Fitting a nanobody to the RQC P-site tRNA stabilizing factor

How does a binder grip a surface where positively charged side chains lie beside greasy ones? It must bury the hydrocarbon without stranding a charge away from water or a partner. That is the problem posed by this site on the RQC P-site tRNA stabilizing factor from Bacillota. None of the binders here has been made or tested, and every structure and binding effect is a prediction.

The target sequence is: MRVDKFLKNSRIIKRRSVAKEACDSQRVMVNGKAAKAGTELAVGDRIDIEFGNSSISVIVDALLDSAKKDDAASMYHAIN

The starting nanobody is: QVQLVESGGGLVQAGGSLRLSCAASGRTSSIYYRAWFRQAPGKEREFVAAVSRDGSTYYADSVKGRFTISRDNAKNTVFLQMNSLKPEDTAVYYCAADEEKREFFFEFTFDYWGQGTQVTVSS

In silico complex, binder last:
Amino acid sequence: MRVDKFLKNSRIIKRRSVAKEACDSQRVMVNGKAAKAGTELAVGDRIDIEFGNSSISVIVDALLDSAKKDDAASMYHAIN
Amino acid sequence: QVQLVESGGGLVQAGGSLRLSCAASGRTSSIYYRAWFRQAPGKEREFVAAVSRDGSTYYADSVKGRFTISRDNAKNTVFLQMNSLKPEDTAVYYCAADEEKREFFFEFTFDYWGQGTQVTVSS
């Protein structure tokens, strides 16, 4: 699954165009490397995201094609 | 739909205080987070503070100990008490609302936005 689709389906970034822009601006890292919107993810991958004064790090738990609100939180867990 | 209206902005001297208000109307029962963001000229909009439905509060490191977020549920109003103001606090302050529980506060996760209120802190 592409990282931009994952960010949208997981509702970390609700709009795919915003997710693509985040990757194009080098705000998204996958396993420590700057990701492109089309970077392919696997379960267990680490994603780091930075916007403004906010950041989050997550681990991919599931790659679901569904954009359902109730399923989105099961797709990842945050790392403190 | 949810509508948000900020008020209480203005000009204040460094070390001073201001209290911002954000009144909400519409389908407010679906809101989980009420938050404040700010945007200085030429900078990205940044998180300031949030309060959840269950009353938990969250603050950016740059404002901890100086700013307090609070709410009056009877009036659907959220407040930001800003104390010990510094020139770097100068910005347009926006209130925002998000319907989803989450552990992070990015600008793009918030569904509803006010039009902003200017806060200017003179040295």
């Amino acid at each position: 699954m592409r990282v931009d689709k994952f960010l949208k389906n997981s509702r970390i970034i609700k709009r795919r165009s915003v997710a693509k822009e985040a990757c194009d601006s080098q705000r998204v890292m996958v396993n420590g490397k700057a990701a492109k919107a089309g970077t392919e993810l696997a379960v267990g991958d680490r994603i780091d995201i930075e916007f403004g004064n906010s950041s989050i790090s997550v681990i991919v738990d599931a790659l679901l094609d569904s954009a359902k609100k109730d399923d989105a939180a099961s797709m990842y867990h945050a790392i403190n | 739909q949810v509508q948000l209206v900020e008020s209480g902005g203005g000009l204040v001297q460094a070390g001073g205080s201001l209290r911002l208000s954000c009144a909400a109307s519409g389908r407010t029962s679906s809101i989980y987070y009420r938050a404040w963001f700010r945007q200085a000229p030429g900078k990205e909009r940044e998180f300031v503070a949030a309060v959840s439905r269950d009353g938990s509060t969250y603050y950016a490191d740059s404002v901890k100990g100086r700013f307090t977020i609070s709410r009056d549920n009877a009036k659907n109003t959220v407040f930001l008490q800003m104390n010990s103001l510094k020139p770097e606090d100068t910005a347009v302050y926006y209130c925002a609302a998000d319907e989803e529980k989450r552990e992070f506060f990015f600008e793009f996760t918030f569904d509803y936005w006010g039009q902003g209120t200017q806060v200017t802190v003179s040295s």

Numbering runs sequentially along each chain, not by an antibody scheme. Mutations are in the binder, within its CDR3 loop unless noted. Each variant is compared with the working design, the best so far.

Binder Phe104 rests against target Ile12 and Ile56, while Thr109 hydrogen-bonds through its backbone to target Lys14. Does p.Phe104Ile/p.Thr109Ser make the association less stable? No, it is predicted to become more stable, and both mutations stay. Ile104 keeps the same neighbors, and Ser109 adds a hydrogen bond to the target's Ile12 backbone. That bond may outweigh a salt bridge lost between binder Glu100 and target Lys14, though either mutation could be responsible.

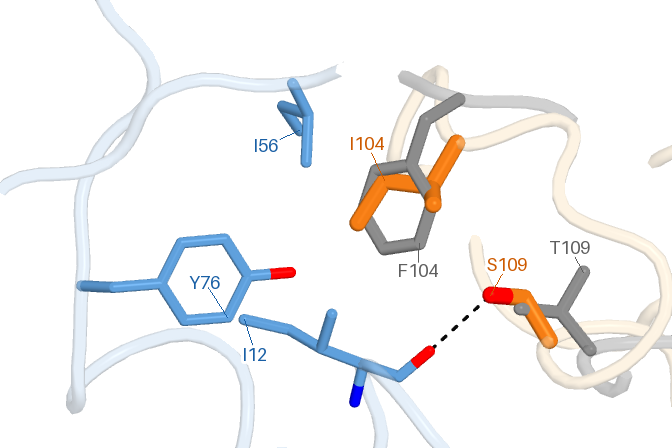
The p.Phe104Ile/p.Thr109Ser mutations near Ile12, Ile56 and Tyr76, with old side chains gray, new ones orange and target residues blue. Dashes in these pictures mark polar contacts in a single prediction; the text goes by what most predictions agree on, which may be fewer bonds.

Binder Glu99 pairs with target Lys69, and Arg102 bonds to the target's Arg11 backbone. With p.Glu99Arg/p.Arg102Lys, is binding tightened or loosened? Loosened, by the look of the model, so we drop both. No reliable pose emerges, but placing arginine near Lys69 plausibly turns attraction into repulsion.

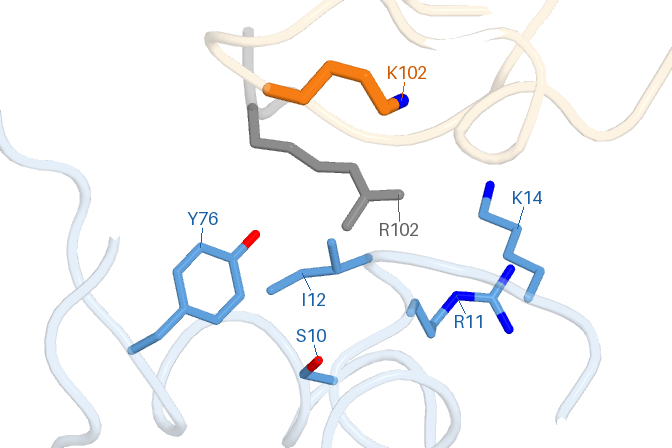
The p.Arg102Lys mutation, laid onto the earlier pose, near target Arg11, Lys14 and Tyr76.

Binder Asp98 pairs with target Lys14, Ile104 touches Ile12 and Ile56, and Phe106 lies against a stretch including Ile49, Phe51 and Ile56. Does p.Asp98Ser/p.Ile104Pro/p.Phe106Gly bind less or more avidly? Far less avidly, the prediction says, and we discard it. Its placement is uncertain; lost charge, lost nonpolar surface and an altered loop backbone could each contribute.

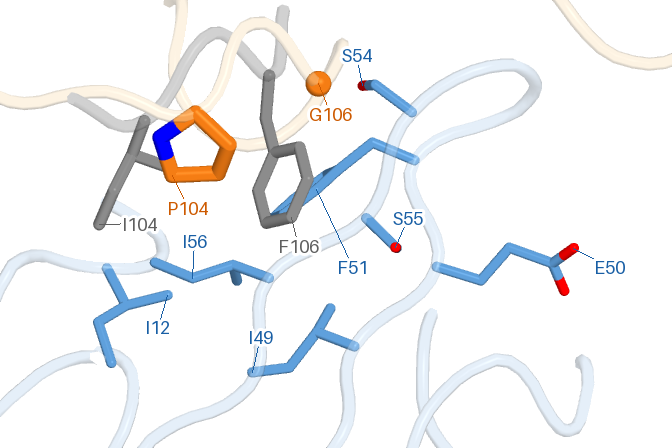
The p.Ile104Pro/p.Phe106Gly mutations near target Ile12, Ile49, Phe51 and Ile56.

Binder Arg102 sits close to the like charge of target Lys14, Phe106 covers the stretch just described, and Phe108 touches target Val18 and Phe51. How does p.Arg102Asn/p.Phe106His/p.Phe108Trp change predicted affinity? It probably raises it, and this becomes the working design. The pose shifts, giving up hydrogen bonds to target Gly52, Asn53 and Ser54. Asn102 bonds to target Tyr76, His106 rests on Phe51, and Trp108 spreads across Ile13, Val18, Ala22, Arg27 and Phe51. Reduced repulsion and a broader ring may both help.

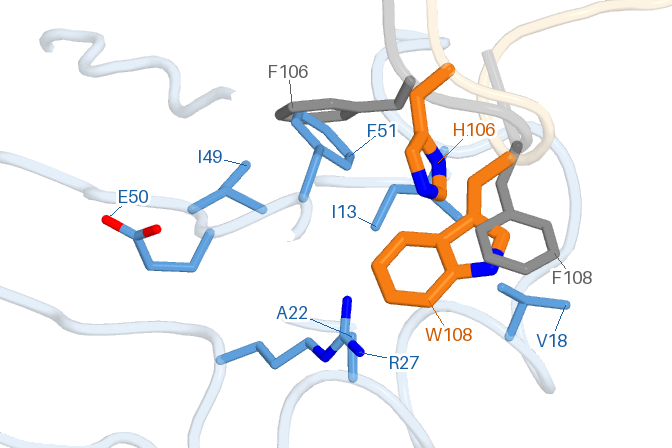
The p.Phe106His/p.Phe108Trp mutations near target Ile13, Val18, Ala22, Arg27 and Phe51.

Binder Asp98 still pairs with target Lys14, and Ile104 now nestles among Ile12, Phe51 and Ile56. Does p.Asp98Glu/p.Ile104Met improve or worsen binding? It worsens predicted binding greatly and is set aside. No dependable pose results. Charge and greasiness are conserved, so side-chain length or shape may be the trouble.

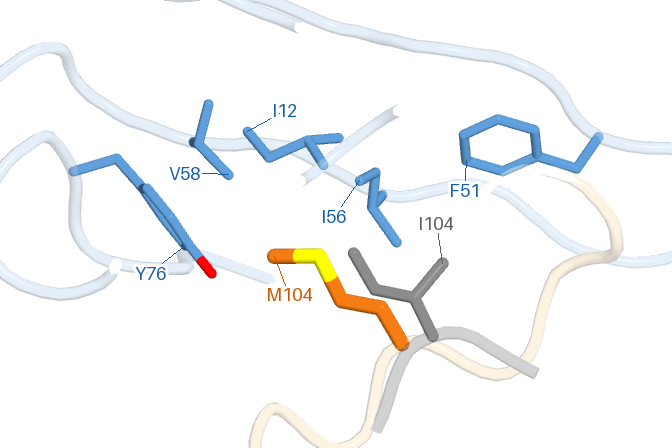
The p.Ile104Met mutation near target Ile12, Phe51 and Ile56.

Take those same positions along with binder Asp111, another partner of target Lys14. Does p.Asp98Glu/p.Ile104Tyr/p.Asp111Arg make the association less stable? Yes, much less stable in the model, so nothing is kept. The pose is unresolved. Arg111 could repel Lys14, but this variant also shares Glu98 with the previous one, so the blame cannot be assigned.

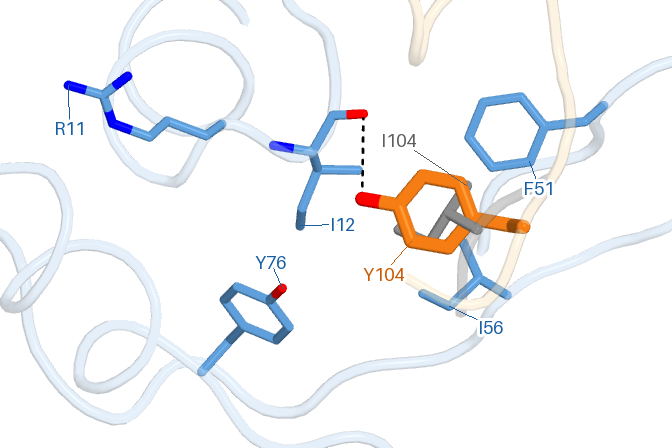
The p.Ile104Tyr mutation near target Ile12, Phe51, Ile56 and Tyr76.

Binder Trp108 covers the patch around target Val18 and Phe51. With p.Trp108Tyr, is binding tightened or loosened? Greatly loosened, according to the prediction, so tryptophan stays. This mutation alone leaves no trustworthy pose. Tyrosine presumably covers less of the patch and may push a hydroxyl into nonpolar surroundings.

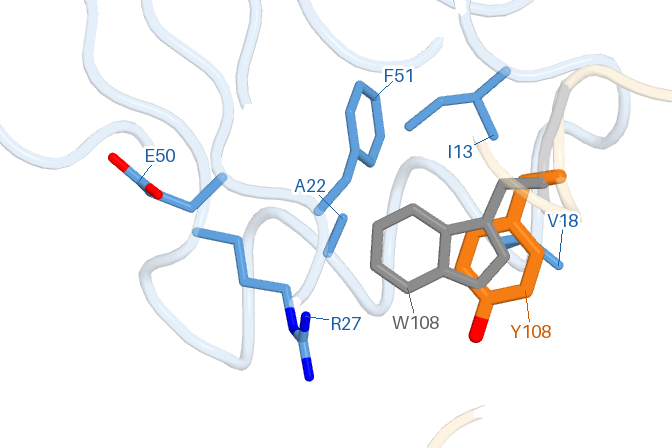
The p.Trp108Tyr mutation near target Ile13, Val18, Ala22, Arg27 and Phe51.

Binder Glu99 and Glu100 form salt bridges with target Lys69 and Arg11, respectively. Does p.Glu99Ile/p.Glu100Arg bind less or more avidly? We expect far less avid binding and keep the glutamates. The model cannot settle on a pose, perhaps because a positive charge now faces basic residues that the acids had complemented.

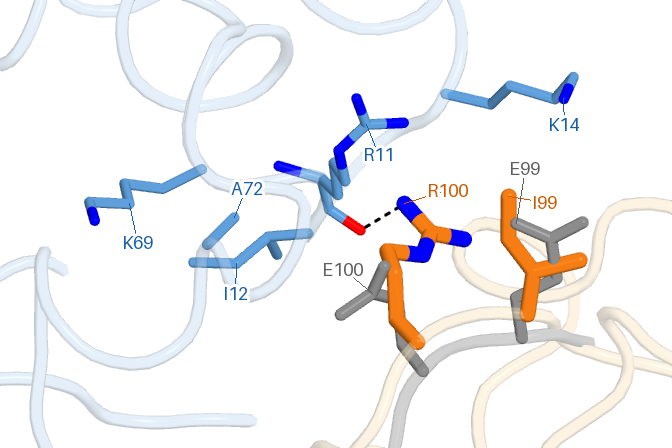
The p.Glu99Ile/p.Glu100Arg mutations near target Arg11, Lys14 and Lys69.

Binder Phe110 only grazes target Lys14. How does p.Phe110Gln change predicted affinity? It probably raises it, and we carry it forward. Gln110 hardly touches the target either, so its own contacts do not explain the gain. Elsewhere, binder His106 gains a hydrogen bond to the target's Phe51 backbone and Asp111 a salt bridge with Arg11, suggesting that the loop settles differently.

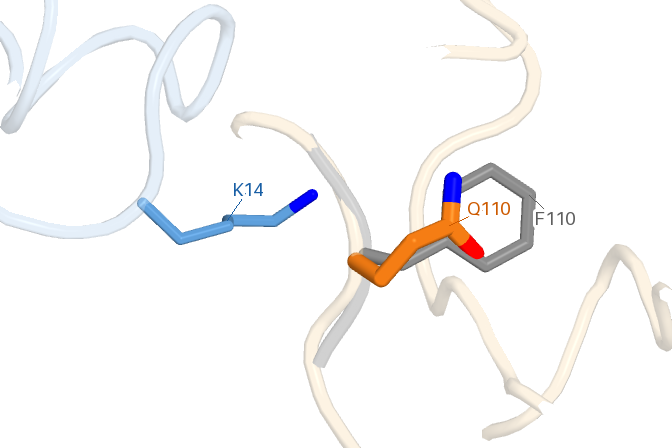
The p.Phe110Gln mutation near target Lys14.

Binder Glu100 pairs with target Arg11, and Ile104 sits against Ile12, Phe51 and Ile56. Does p.Glu100Asp/p.Ile104Phe improve or worsen binding? It worsens it in the model and is not adopted. Asp100 reaches both Arg11 and Lys14, but Phe104 trades Phe51 for Tyr76, and binder Ser109 loses its bond to the target's Ile12 backbone. Added salt bridges apparently need not make up for an altered fit.

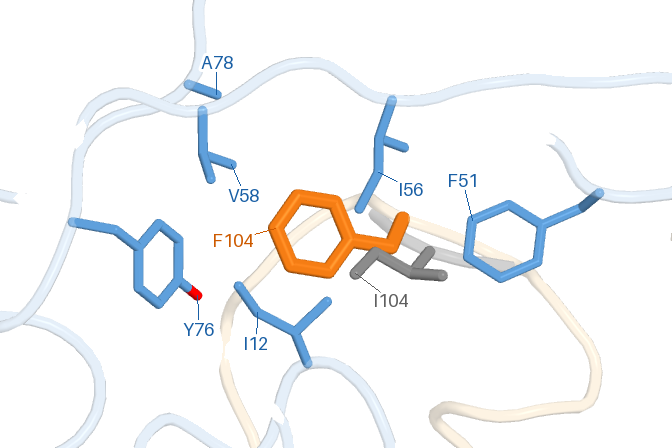
The p.Ile104Phe mutation near target Ile12, Phe51, Ile56 and Tyr76.

Binder Ile104 and His106 both touch target Phe51, while Asp111 bridges Arg11 and Lys14. Does p.Ile104Val/p.His106Phe/p.Asp111Glu make the association less stable? Yes, the computed loss is large, and we leave all three behind. There is no credible pose to inspect. Valine is smaller, phenylalanine lacks histidine's hydrogen-bonding nitrogens, and glutamate reaches farther; any of these could matter.

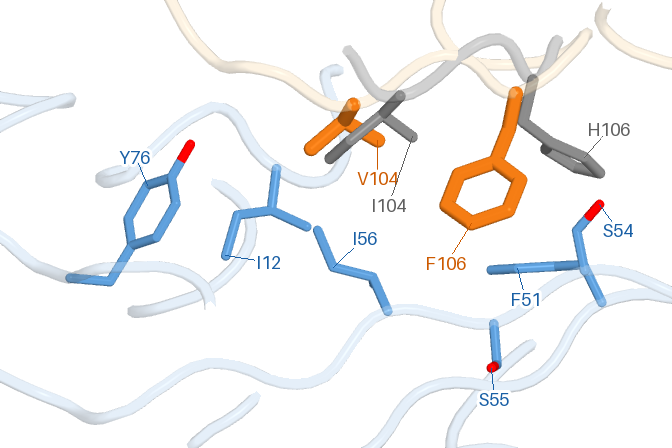
The p.Ile104Val/p.His106Phe mutations near target Ile12, Phe51 and Ile56.

Binder Ser30, in CDR1, brushes target Lys69; Glu99 now pairs with both Arg11 and Lys69, and Glu100 with Arg11. With p.Ser30Thr/p.Glu99Thr/p.Glu100Lys, is binding tightened or loosened? Sharply loosened, the model suggests, so the working design stands. The docking is uncertain, and replacing acids beside a basic surface again seems the likeliest cause.

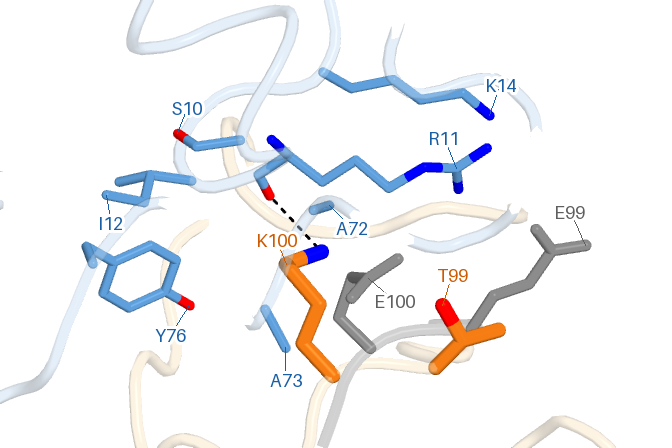
The p.Glu99Thr/p.Glu100Lys mutations near target Arg11, Lys14 and Ala72.

Binder Glu100 both leans on target Arg11 and pairs with its charge. Does p.Glu100Ile bind less or more avidly? Much less avidly by prediction, so glutamate remains. Ile100 touches Arg11 and Lys69 but cannot balance their charges. Binder Glu99 and Asp111 also lose their bridges to Arg11, and His106 its bond to Phe51. The acid seems to support a wider network.

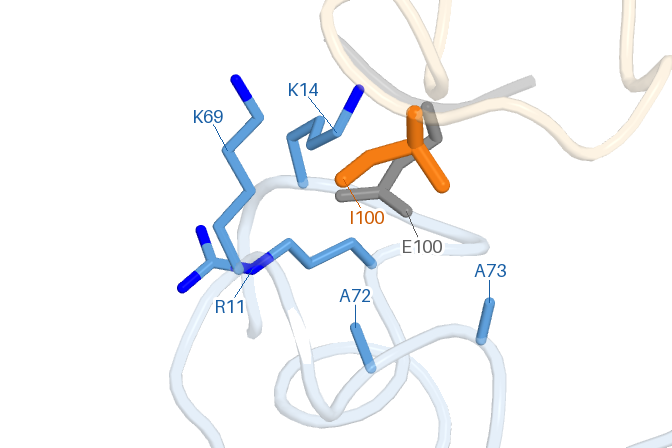
The p.Glu100Ile mutation near target Arg11, Lys14 and Lys69.

Binder Asp111 engages target Arg11 and Lys14 together. How does p.Asp111His change predicted affinity? It probably lowers it a great deal, and aspartate is retained. No convincing pose is found. A bulkier, mostly neutral ring is presumably a poor substitute for a carboxylate serving both positive charges.

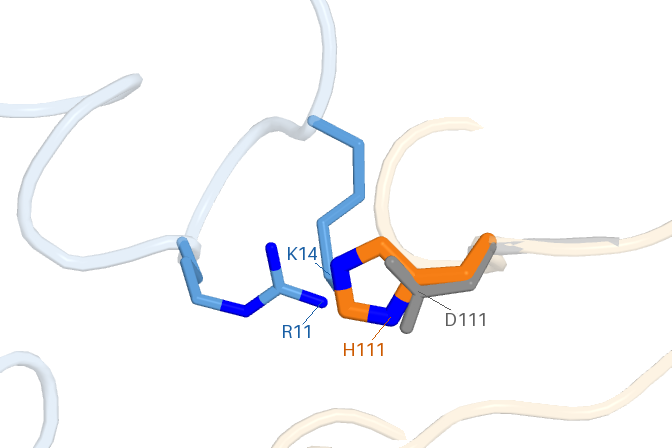
The p.Asp111His mutation, laid onto the earlier pose, near target Arg11 and Lys14.

Binder Asp98 pairs with target Lys14, while Ile104 and Trp108 both touch Phe51. Does p.Asp98Gly/p.Ile104Phe/p.Trp108Tyr improve or worsen binding? It markedly worsens modelled binding and is rejected. The pose is again undefined. Tyr108 was very costly alone, so we learn little about the other mutations.

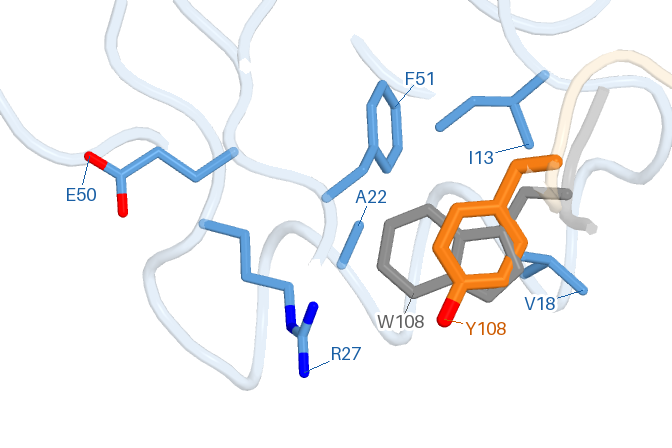
The p.Trp108Tyr mutation near target Val18, Ala22, Arg27 and Phe51.

Binder Ser30 lies at the fringe, just touching target Lys69, and Glu103 has no lasting target contact. Does p.Ser30Asp/p.Glu103Lys make the association less stable? No, it is predicted to become more stable, and both are kept. Asp30 forms a salt bridge with Lys69, while Lys103 finds no steady partner. The bridge is the natural explanation, although the mutations were not tried separately.

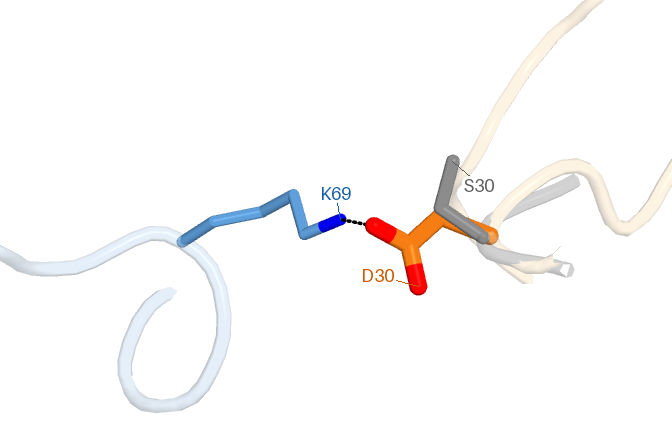
The p.Ser30Asp mutation near target Lys69.

That variant is the best overall, predicted to bind far better than the starting nanobody, with moderate confidence in its interface.

Its sequence is: QVQLVESGGGLVQAGGSLRLSCAASGRTSDIYYRAWFRQAPGKEREFVAAVSRDGSTYYADSVKGRFTISRDNAKNTVFLQMNSLKPEDTAVYYCAADEEKNKIFHEWSQDYWGQGTQVTVSS

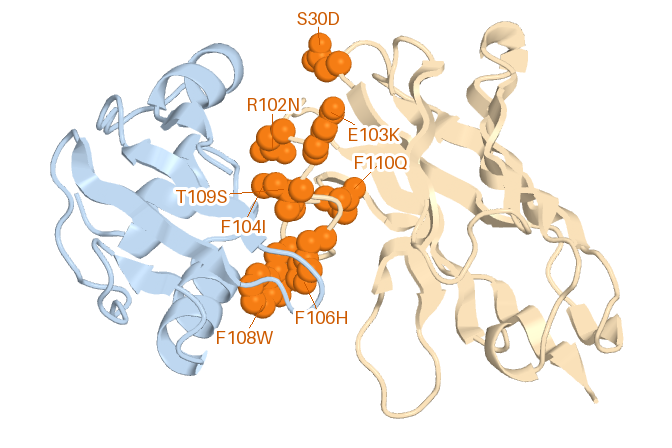
The final complex, with the target pale blue, the binder pale orange and side chains that differ from the start as orange spheres.

So what does this target want? The predictions favor acids facing its basic residues: binder Asp98 at Lys14, Glu100 at Arg11, Asp111 at both, Glu99 at Arg11 and Lys69, and Asp30 at Lys69. Framework Glu44 also pairs with target Arg27. For the nonpolar surface, they favor a broad tryptophan at binder position 108 and a branched isoleucine at 104, both meeting target Phe51. Polar residues complete the fit, with binder Asn102 bonding to target Tyr76, His106 and Ser109 bonding to the target's backbone, and Gln110 possibly helping indirectly.

Single mutations make the firmest case for Glu100, Trp108, Gln110 and Asp111; the other preferences rest on combined changes or modelled contacts. The predictions argue against neutralizing or reversing the acids at binder positions 98 to 100 and 111, against replacing Trp108 with tyrosine, and against assuming that a chemically similar side chain will fit equally well.